# Reshaping a minibinder against a polyketide cyclase

The target is a polyketide cyclase from Actinomycetota, possibly one domain of a larger protein. The binder covers a surface of two helical segments and a short stretch of strand, where aromatic side chains lie among several arginines.

Target sequence: MEQLDKGVVTVTREFKAPAQAVWDVLSDGWFYATWVVGASRVRGVDEGWPAEGTRIHHSFGVWPAVVSDTTHVLRSIPPTELVLRAKGWPAGEAEVVITVTPAGDDTCTVAMAEDAVTGPGTLMPQPLRQLAIGPRNVEALRRLAYLAEGRHRQGLTP

Starting binder, 81 residues: DDDDDDNIEVIYIDGDDDDDDEPKAYAAEILVEYYRKEYPGKKVTIYVFYADEGVVLANARFRDDDGNEVSDAFVFDFRRR

The two are predicted to dock like this:
Amino acid sequence: MEQLDKGVVTVTREFKAPAQAVWDVLSDGWFYATWVVGASRVRGVDEGWPAEGTRIHHSFGVWPAVVSDTTHVLRSIPPTELVLRAKGWPAGEAEVVITVTPAGDDTCTVAMAEDAVTGPGTLMPQPLRQLAIGPRNVEALRRLAYLAEGRHRQGLTP
Amino acid sequence: DDDDDDNIEVIYIDGDDDDDDEPKAYAAEILVEYYRKEYPGKKVTIYVFYADEGVVLANARFRDDDGNEVSDAFVFDFRRR
């Protein structure tokens, strides 16, 4: 079992959408690149995403410096927890923990923690890499909130 | 060029009814022109999401020549204030 280090920063954001609306965005793998900072194209979403073991096939970067790789689900507890193993950043693997905690009738708190687990990214001391990872994940949560809140306002949730 | 409009659908996701619609419309116009030029004749669905303070998120979905689904993500940042 992989346990996130005490030095890993968890970023949080309150969403003006229920936990299920956030989960619905997470469950639509074709929107993965819209909220994940750095991702640009999705080429495939396994049937059953985001069930444990399913994958998204995606590209990072801007042509011609595009890297194609996969992200797969390590753990999925709808609608509250999603743990991903992302390949290709930066030329290695990272683990991403997303936690969705219901708060009010139409609100929730989303937490995101990430760290490099294999590859060249682990050569950088954890505090330095967390200085880069944290702001990226603040932006990712901001984008995720726009997607979930927009869908919720329009009544597009199931 | 009128026929090209029939191939590209824009779907606005965000029920906000104030003046925020202008950045979304501008982003959509840019993406419609991009897909007309880069993928002439392709059926493309463009989802456009408003983010606060002039940021627009978009997702364009289409099928490539082999029939495989693809989605492209875009961020438009119109903030200059």

On the target, one helical segment presents W30, F31, A33 and T34, the other runs from R142 to Q154, and the strand contributes S40 to R43. The binder meets them with four strands and nearby loops. All structures and outcomes here are computed predictions of binding, not measurements. Each round changes the best design so far and is judged against it.

## Round 1: D52V, A58F and D72G

Binder D52 forms a salt bridge with target R142 and both hydrogen-bonds to and rests against target Y146. Binder A58 grazes target T34, and binder D72 pairs with target R41. With D52V, A58F and D72G in place, the binder is predicted to fall far short of the starting design.

No reliable bound arrangement emerges. Removing two acids that face arginines could be responsible, as could the added bulk or a flexible glycine within a strand.

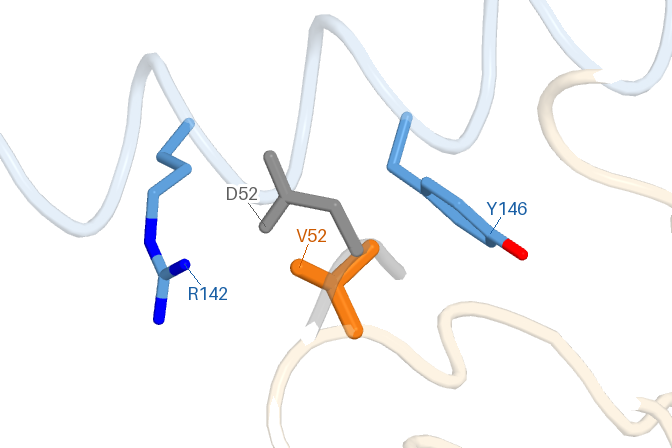
Binder change D52V beside target R142 and Y146, with the old side chain in gray, the new one in orange and target residues in blue. These views use one predicted model apiece and draw its polar contacts as dashes; a bond that most other predictions lack is treated as absent in the text.

## Round 2: R79K

Binder R79 lies in a loop and makes no lasting contact with the target. With R79K, the binder is expected to bind much as before. Lysine keeps the charge and also stays off the interface, which probably explains the tolerance.

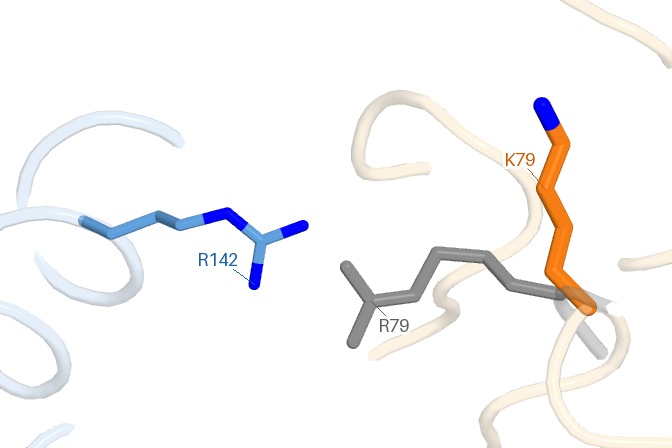
Binder change R79K, with target R142.

## Round 3: D17N

Binder D17 is another loop residue without a steady partner. The predicted effect of D17N on target engagement is negligible. The asparagine finds no partner either. Elsewhere, binder D52 loses its contacts with target R142 and Y146, apparently at little cost.

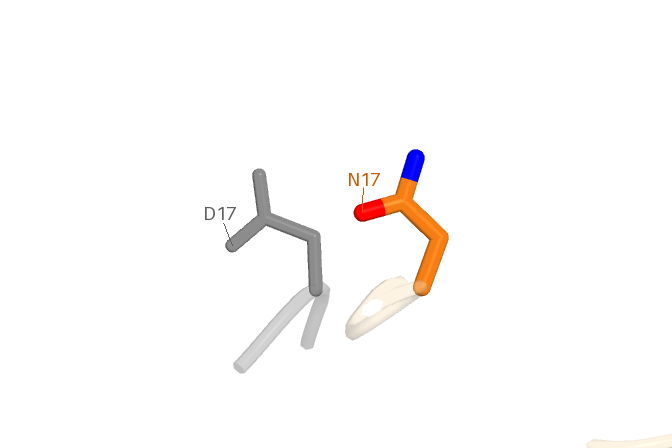
Binder change D17N, with no target residue near enough to draw.

## Round 4: D52E

D52E lengthens the acid on binder strand 2 that meets target R142 and Y146. For this variant, the computed affinity holds steady. Glutamate keeps the salt bridge and the packing but drops the hydrogen bond, so its extra reach seems to add little where aspartate already spans the gap.

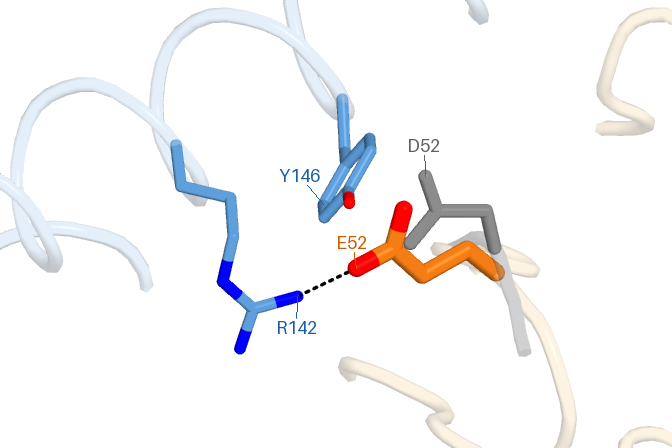
Binder change D52E beside target R142 and Y146.

## Round 5: R61I

Binder R61, on strand 3, lies against target W30. The R61I variant's affinity is estimated to be lower than that of the starting design.

Isoleucine contacts target F31 instead, and binder N59 loses its hydrogen bond to the backbone of target W30. A long arginine can drape across an indole ring, and a short, branched side chain probably cannot replace it.

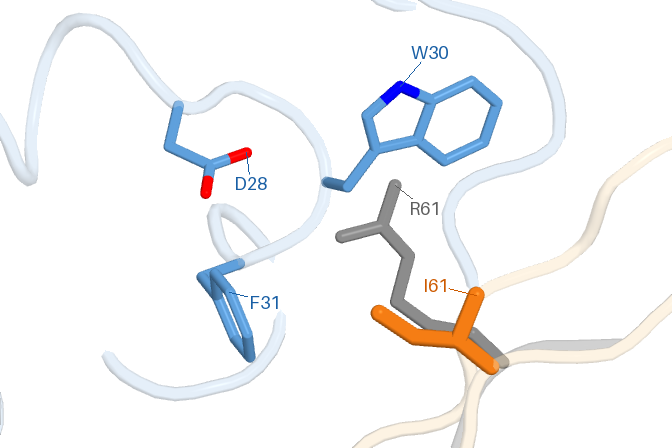
Binder change R61I among target D28, W30 and F31.

## Round 6: V48F, E69L and D72E

Binder V48 has no steady partner, while on strand 4 binder E69 touches target W30 and binder D72 pairs with target R41. Carrying V48F, E69L and D72E, the binder matches the starting design in modelled binding.

The phenylalanine stays off the interface, the leucine still touches target W30, and the glutamate keeps the salt bridge, suggesting that both contact positions allow some variety. Binder D52 again loses its bridge to target R142.

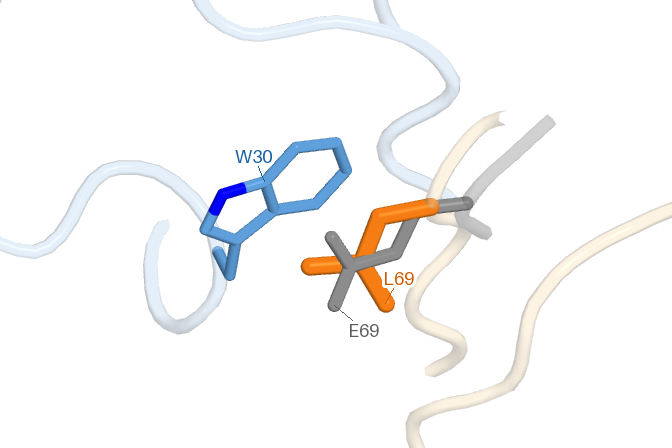
Binder change E69L beside target W30.

## Round 7: S71T

Binder S71, on strand 4, nestles against target W30, hydrogen-bonds to that residue's backbone, and pairs backbone to backbone with target V42. With S71T in place, the binder is predicted to underperform the starting design by a wide margin.

The complex no longer has a dependable geometry. Threonine keeps the hydroxyl and adds only a methyl group, so the likely explanation is a site too tight for branching.

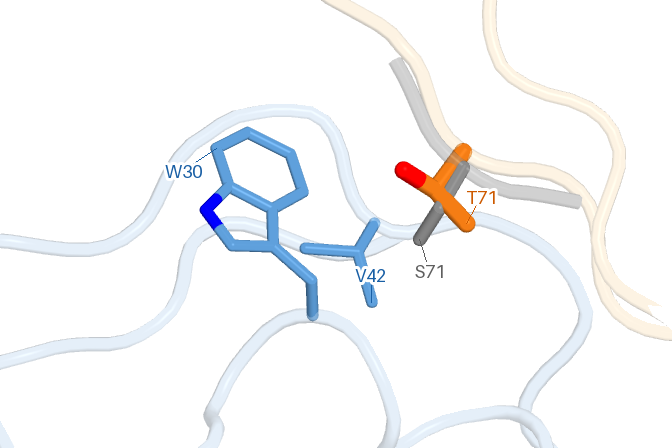
Binder change S71T beside target W30 and V42.

## Round 8: Y12M

Binder Y12, on strand 1, makes a backbone hydrogen bond to target Q154. With Y12M, the prediction is that the binder may well bind just as before. The bond survives, as expected for a contact that does not use the tyrosine ring.

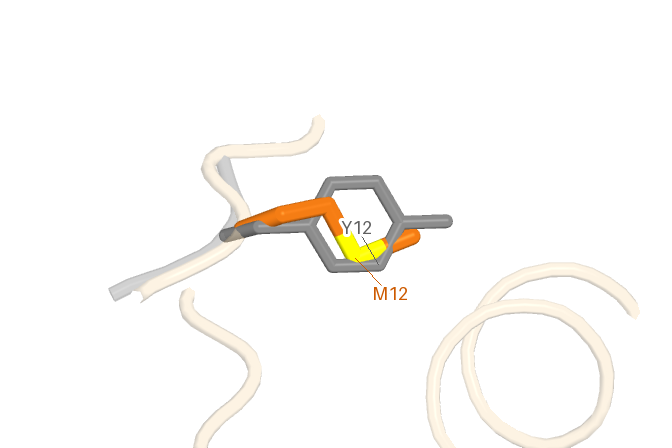
Binder change Y12M, with no target residue near enough to draw.

## Round 9: Y12H, I13S and D14K

Next to binder Y12 and its backbone bond, binder I13 covers target G150, R151 and L156. Binder D14 pairs with target R153 and makes a backbone hydrogen bond to target Q154. Together, Y12H, I13S and D14K reduce predicted target engagement, so the starting design stays.

The histidine has no steady contact, the serine only brushes target Q154, and the lysine leans on that same residue. Lost hydrophobic cover and a positive charge near arginines are both plausible causes, though neither is isolated.

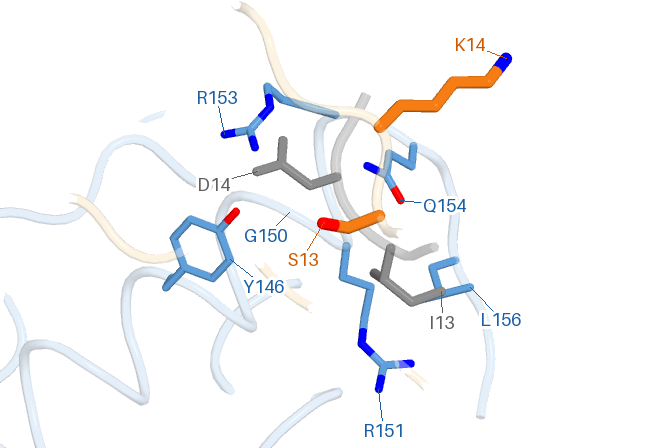
Binder changes I13S and D14K near target G150, R151, R153, Q154 and L156.

## Round 10: I13F

I13F replaces the binder isoleucine that covers target G150, R151 and L156. For this variant, the predicted affinity improves, and it becomes the best design so far.

The ring lies over target G150, R151 and Q154. Glycine has no side chain and leaves a shallow hollow on a helix, which a broad, flat ring probably fills better than isoleucine does.

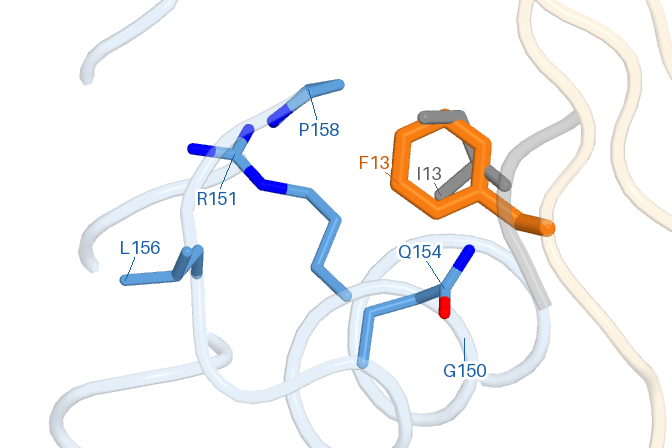
Binder change I13F near target G150, R151, Q154 and L156.

## Round 11: D14G, K24L and Y47E

Binder D14 now makes only a backbone hydrogen bond to target R153. Binder K24, in the helix, has no steady partner, and binder Y47, on strand 2, touches target F31. With D14G, K24L and Y47E, affinity is estimated to be higher than that of the best design so far, and all three are carried forward.

The glycine skims target R153 and Q154, the leucine stays off the interface, and the glutamate still touches target F31. Binder L57 gains contact with target L147, while binder R61 loses a salt bridge to target D28. A more pliable loop or a slimmer residue at position 47 might help the sheet settle, but no single change can take the credit.

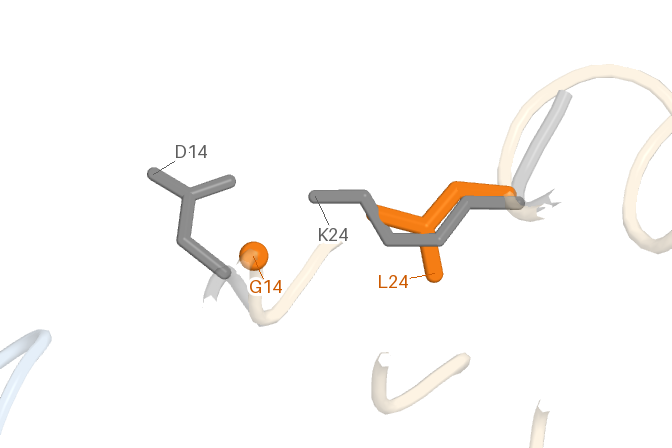
Binder changes D14G and K24L, with no target residue near enough to draw.

## Round 12: Y50K

Binder Y50, on strand 2, has no persistent target contact. Carrying Y50K, the binder equals the best design so far in modelled binding, and the change is not kept.

The lysine only grazes target Y146, suggesting a peripheral position. Binder R61 regains its bridge to target D28, and binder L57 lets go of target L147.

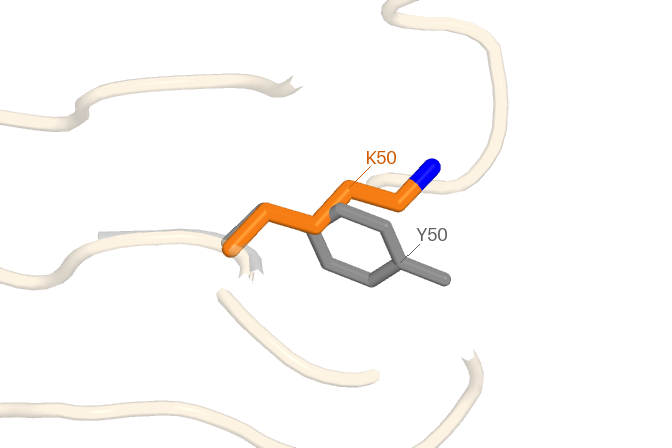
Binder change Y50K, with no target residue near enough to draw.

## Round 13: D52E

In the best design so far, binder D52 rests against target Y146 but has no bridge to target R142. With D52E in place, the binder is predicted to outbind that design, and the change is kept.

Glutamate reaches target R142, and the bridge from binder R61 to target D28 returns. Unlike in round 4, the longer acid restores a missing contact, which may explain the difference. The explanation is tentative, since losing that contact cost little in rounds 3 and 6.

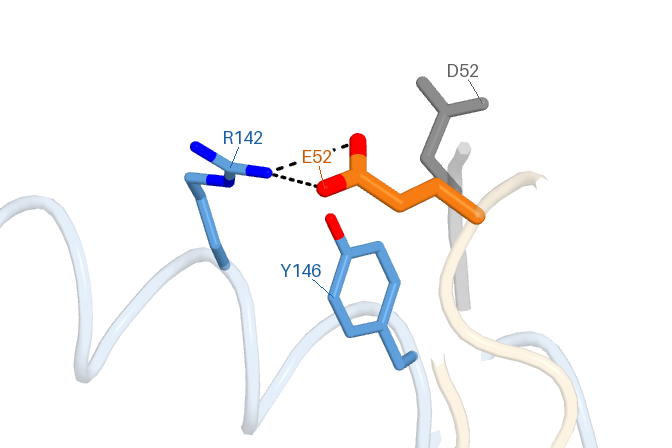
Binder change D52E beside target R142 and Y146.

## Round 14: A51P

Binder A51, on strand 2, sits against target Y146. With A51P, the binder is expected to bind far less avidly, and alanine stays.

Proline still touches target Y146. Binder E52 gains contacts with that tyrosine and binder E47 pairs with target R151, while binder G14 loses a backbone bond to target R153 and binder L57 leaves target L147. This exchange hardly explains so large a drop. Proline lacks an amide hydrogen and constrains the backbone, so it probably distorts the strand.

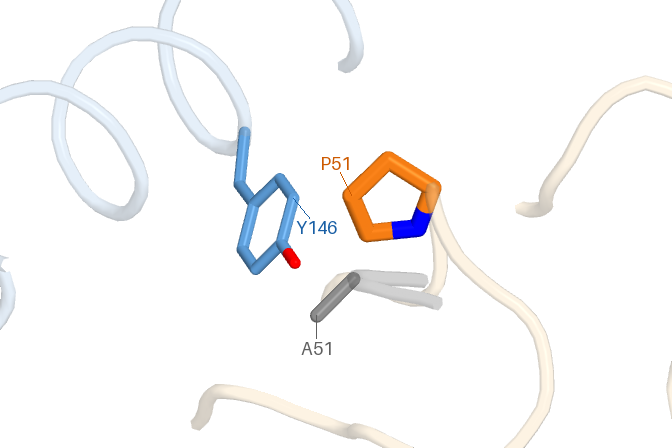
Binder change A51P beside target Y146.

## Round 15: E47I, A51L and A73I

Binder E47 touches target F31, and binder A51 touches target Y146. Binder A73, on strand 4, fits against target A33 and T34 while pairing with the backbone of target S40. The combined effect of E47I, A51L and A73I is a large fall in predicted engagement, and none is kept.

The binder can no longer be placed with confidence. Crowding at either former alanine is a reasonable guess, but the effects cannot be separated.

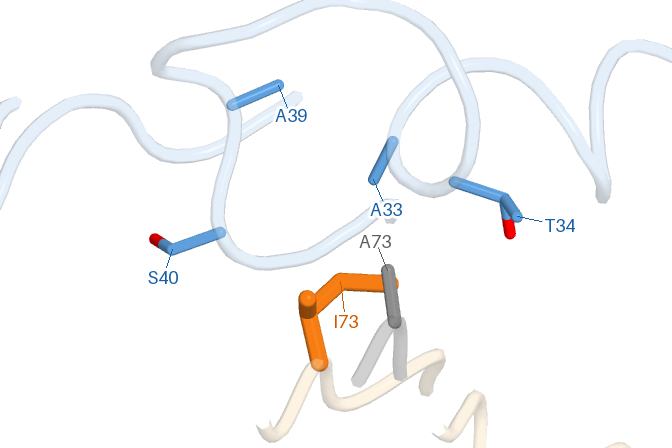
Binder change A73I among target A33, T34, A39 and S40.

## Round 16: V75Y

Binder V75, on strand 4, makes glancing contact with target R143. For the V75Y variant, the computed affinity is essentially unchanged, and valine stays. Tyrosine lies along target R143 and hydrogen-bonds to target R142. These new contacts may merely repay the cost of displacing water from the arginines.

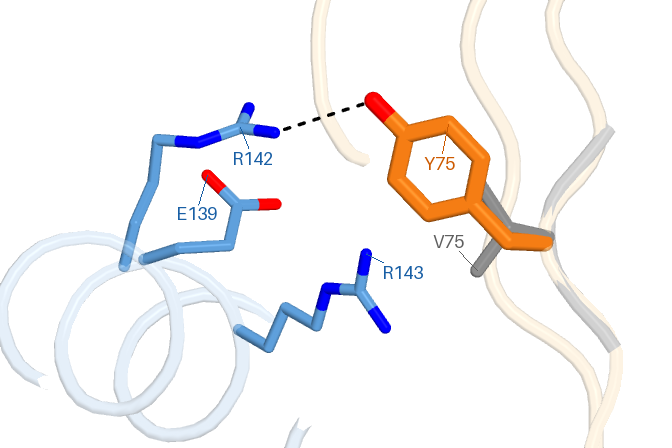
Binder change V75Y near target E139, R142 and R143.

## Round 17: E9I, K42R and V75Y

Binder E9, on strand 1, and K42, in a loop, have no steady partners, and binder V75 brushes target R143. With E9I, K42R and V75Y, affinity is estimated to be close to that of the best design so far, which is retained. Tyrosine repeats its contacts from round 16, and the other two residues stay off the interface, where they seem to matter little.

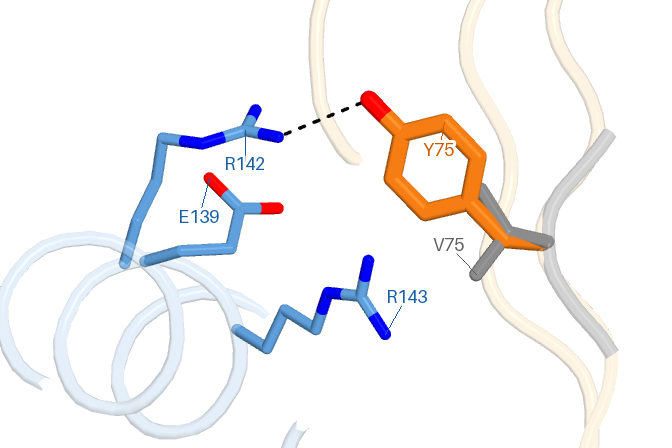
Binder change V75Y, with target E139, R142 and R143.

## The resulting design

The best design overall carries I13F, D14G, K24L, Y47E and D52E. It is predicted to bind far better than the starting design, and its interface is modelled with confidence.

Final sequence: DDDDDDNIEVIYFGGDDDDDDEPLAYAAEILVEYYRKEYPGKKVTIEVFYAEEGVVLANARFRDDDGNEVSDAFVFDFRRR

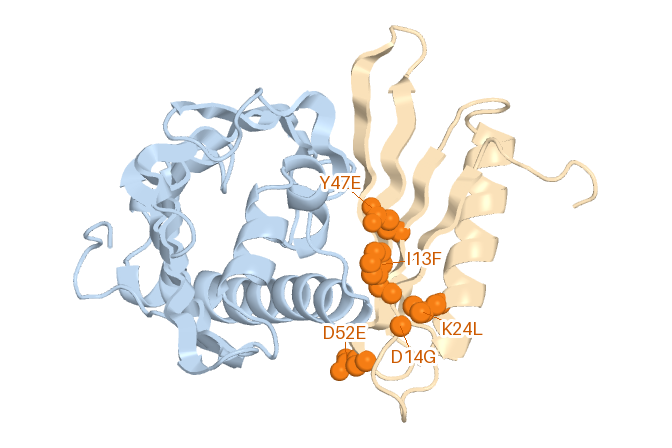
The final complex, with the target in pale blue, the binder in pale orange and side chains that differ from the start as orange spheres.

## What this target wants from a binder

The predictions favor a binder strand that pairs closely with the backbone of target S40 and V42, with serine at binder position 71 and, less certainly, alanine at 73. Beside them, either acid at position 72 can pair with target R41. Around target W30 and F31, they favor arginine over isoleucine at binder position 61. Binder F49 and N59 also contact this aromatic patch, and binder L57 the other helix, though none of these was varied.

Along that helix, the predictions favor an aromatic ring at binder position 13 over target G150, alanine at 51 against target Y146 and, in the later design, glutamate at 52 reaching target R142. Binder G14, L24 and E47 are supported only as a group.

They disfavor branching at binder position 71 and proline at 51. On the evidence of combined changes, they also argue against enlarging the alanines at 51 and 73, stripping the acids from 52 and 72, or putting a small polar residue at 13 beside a positive charge at 14.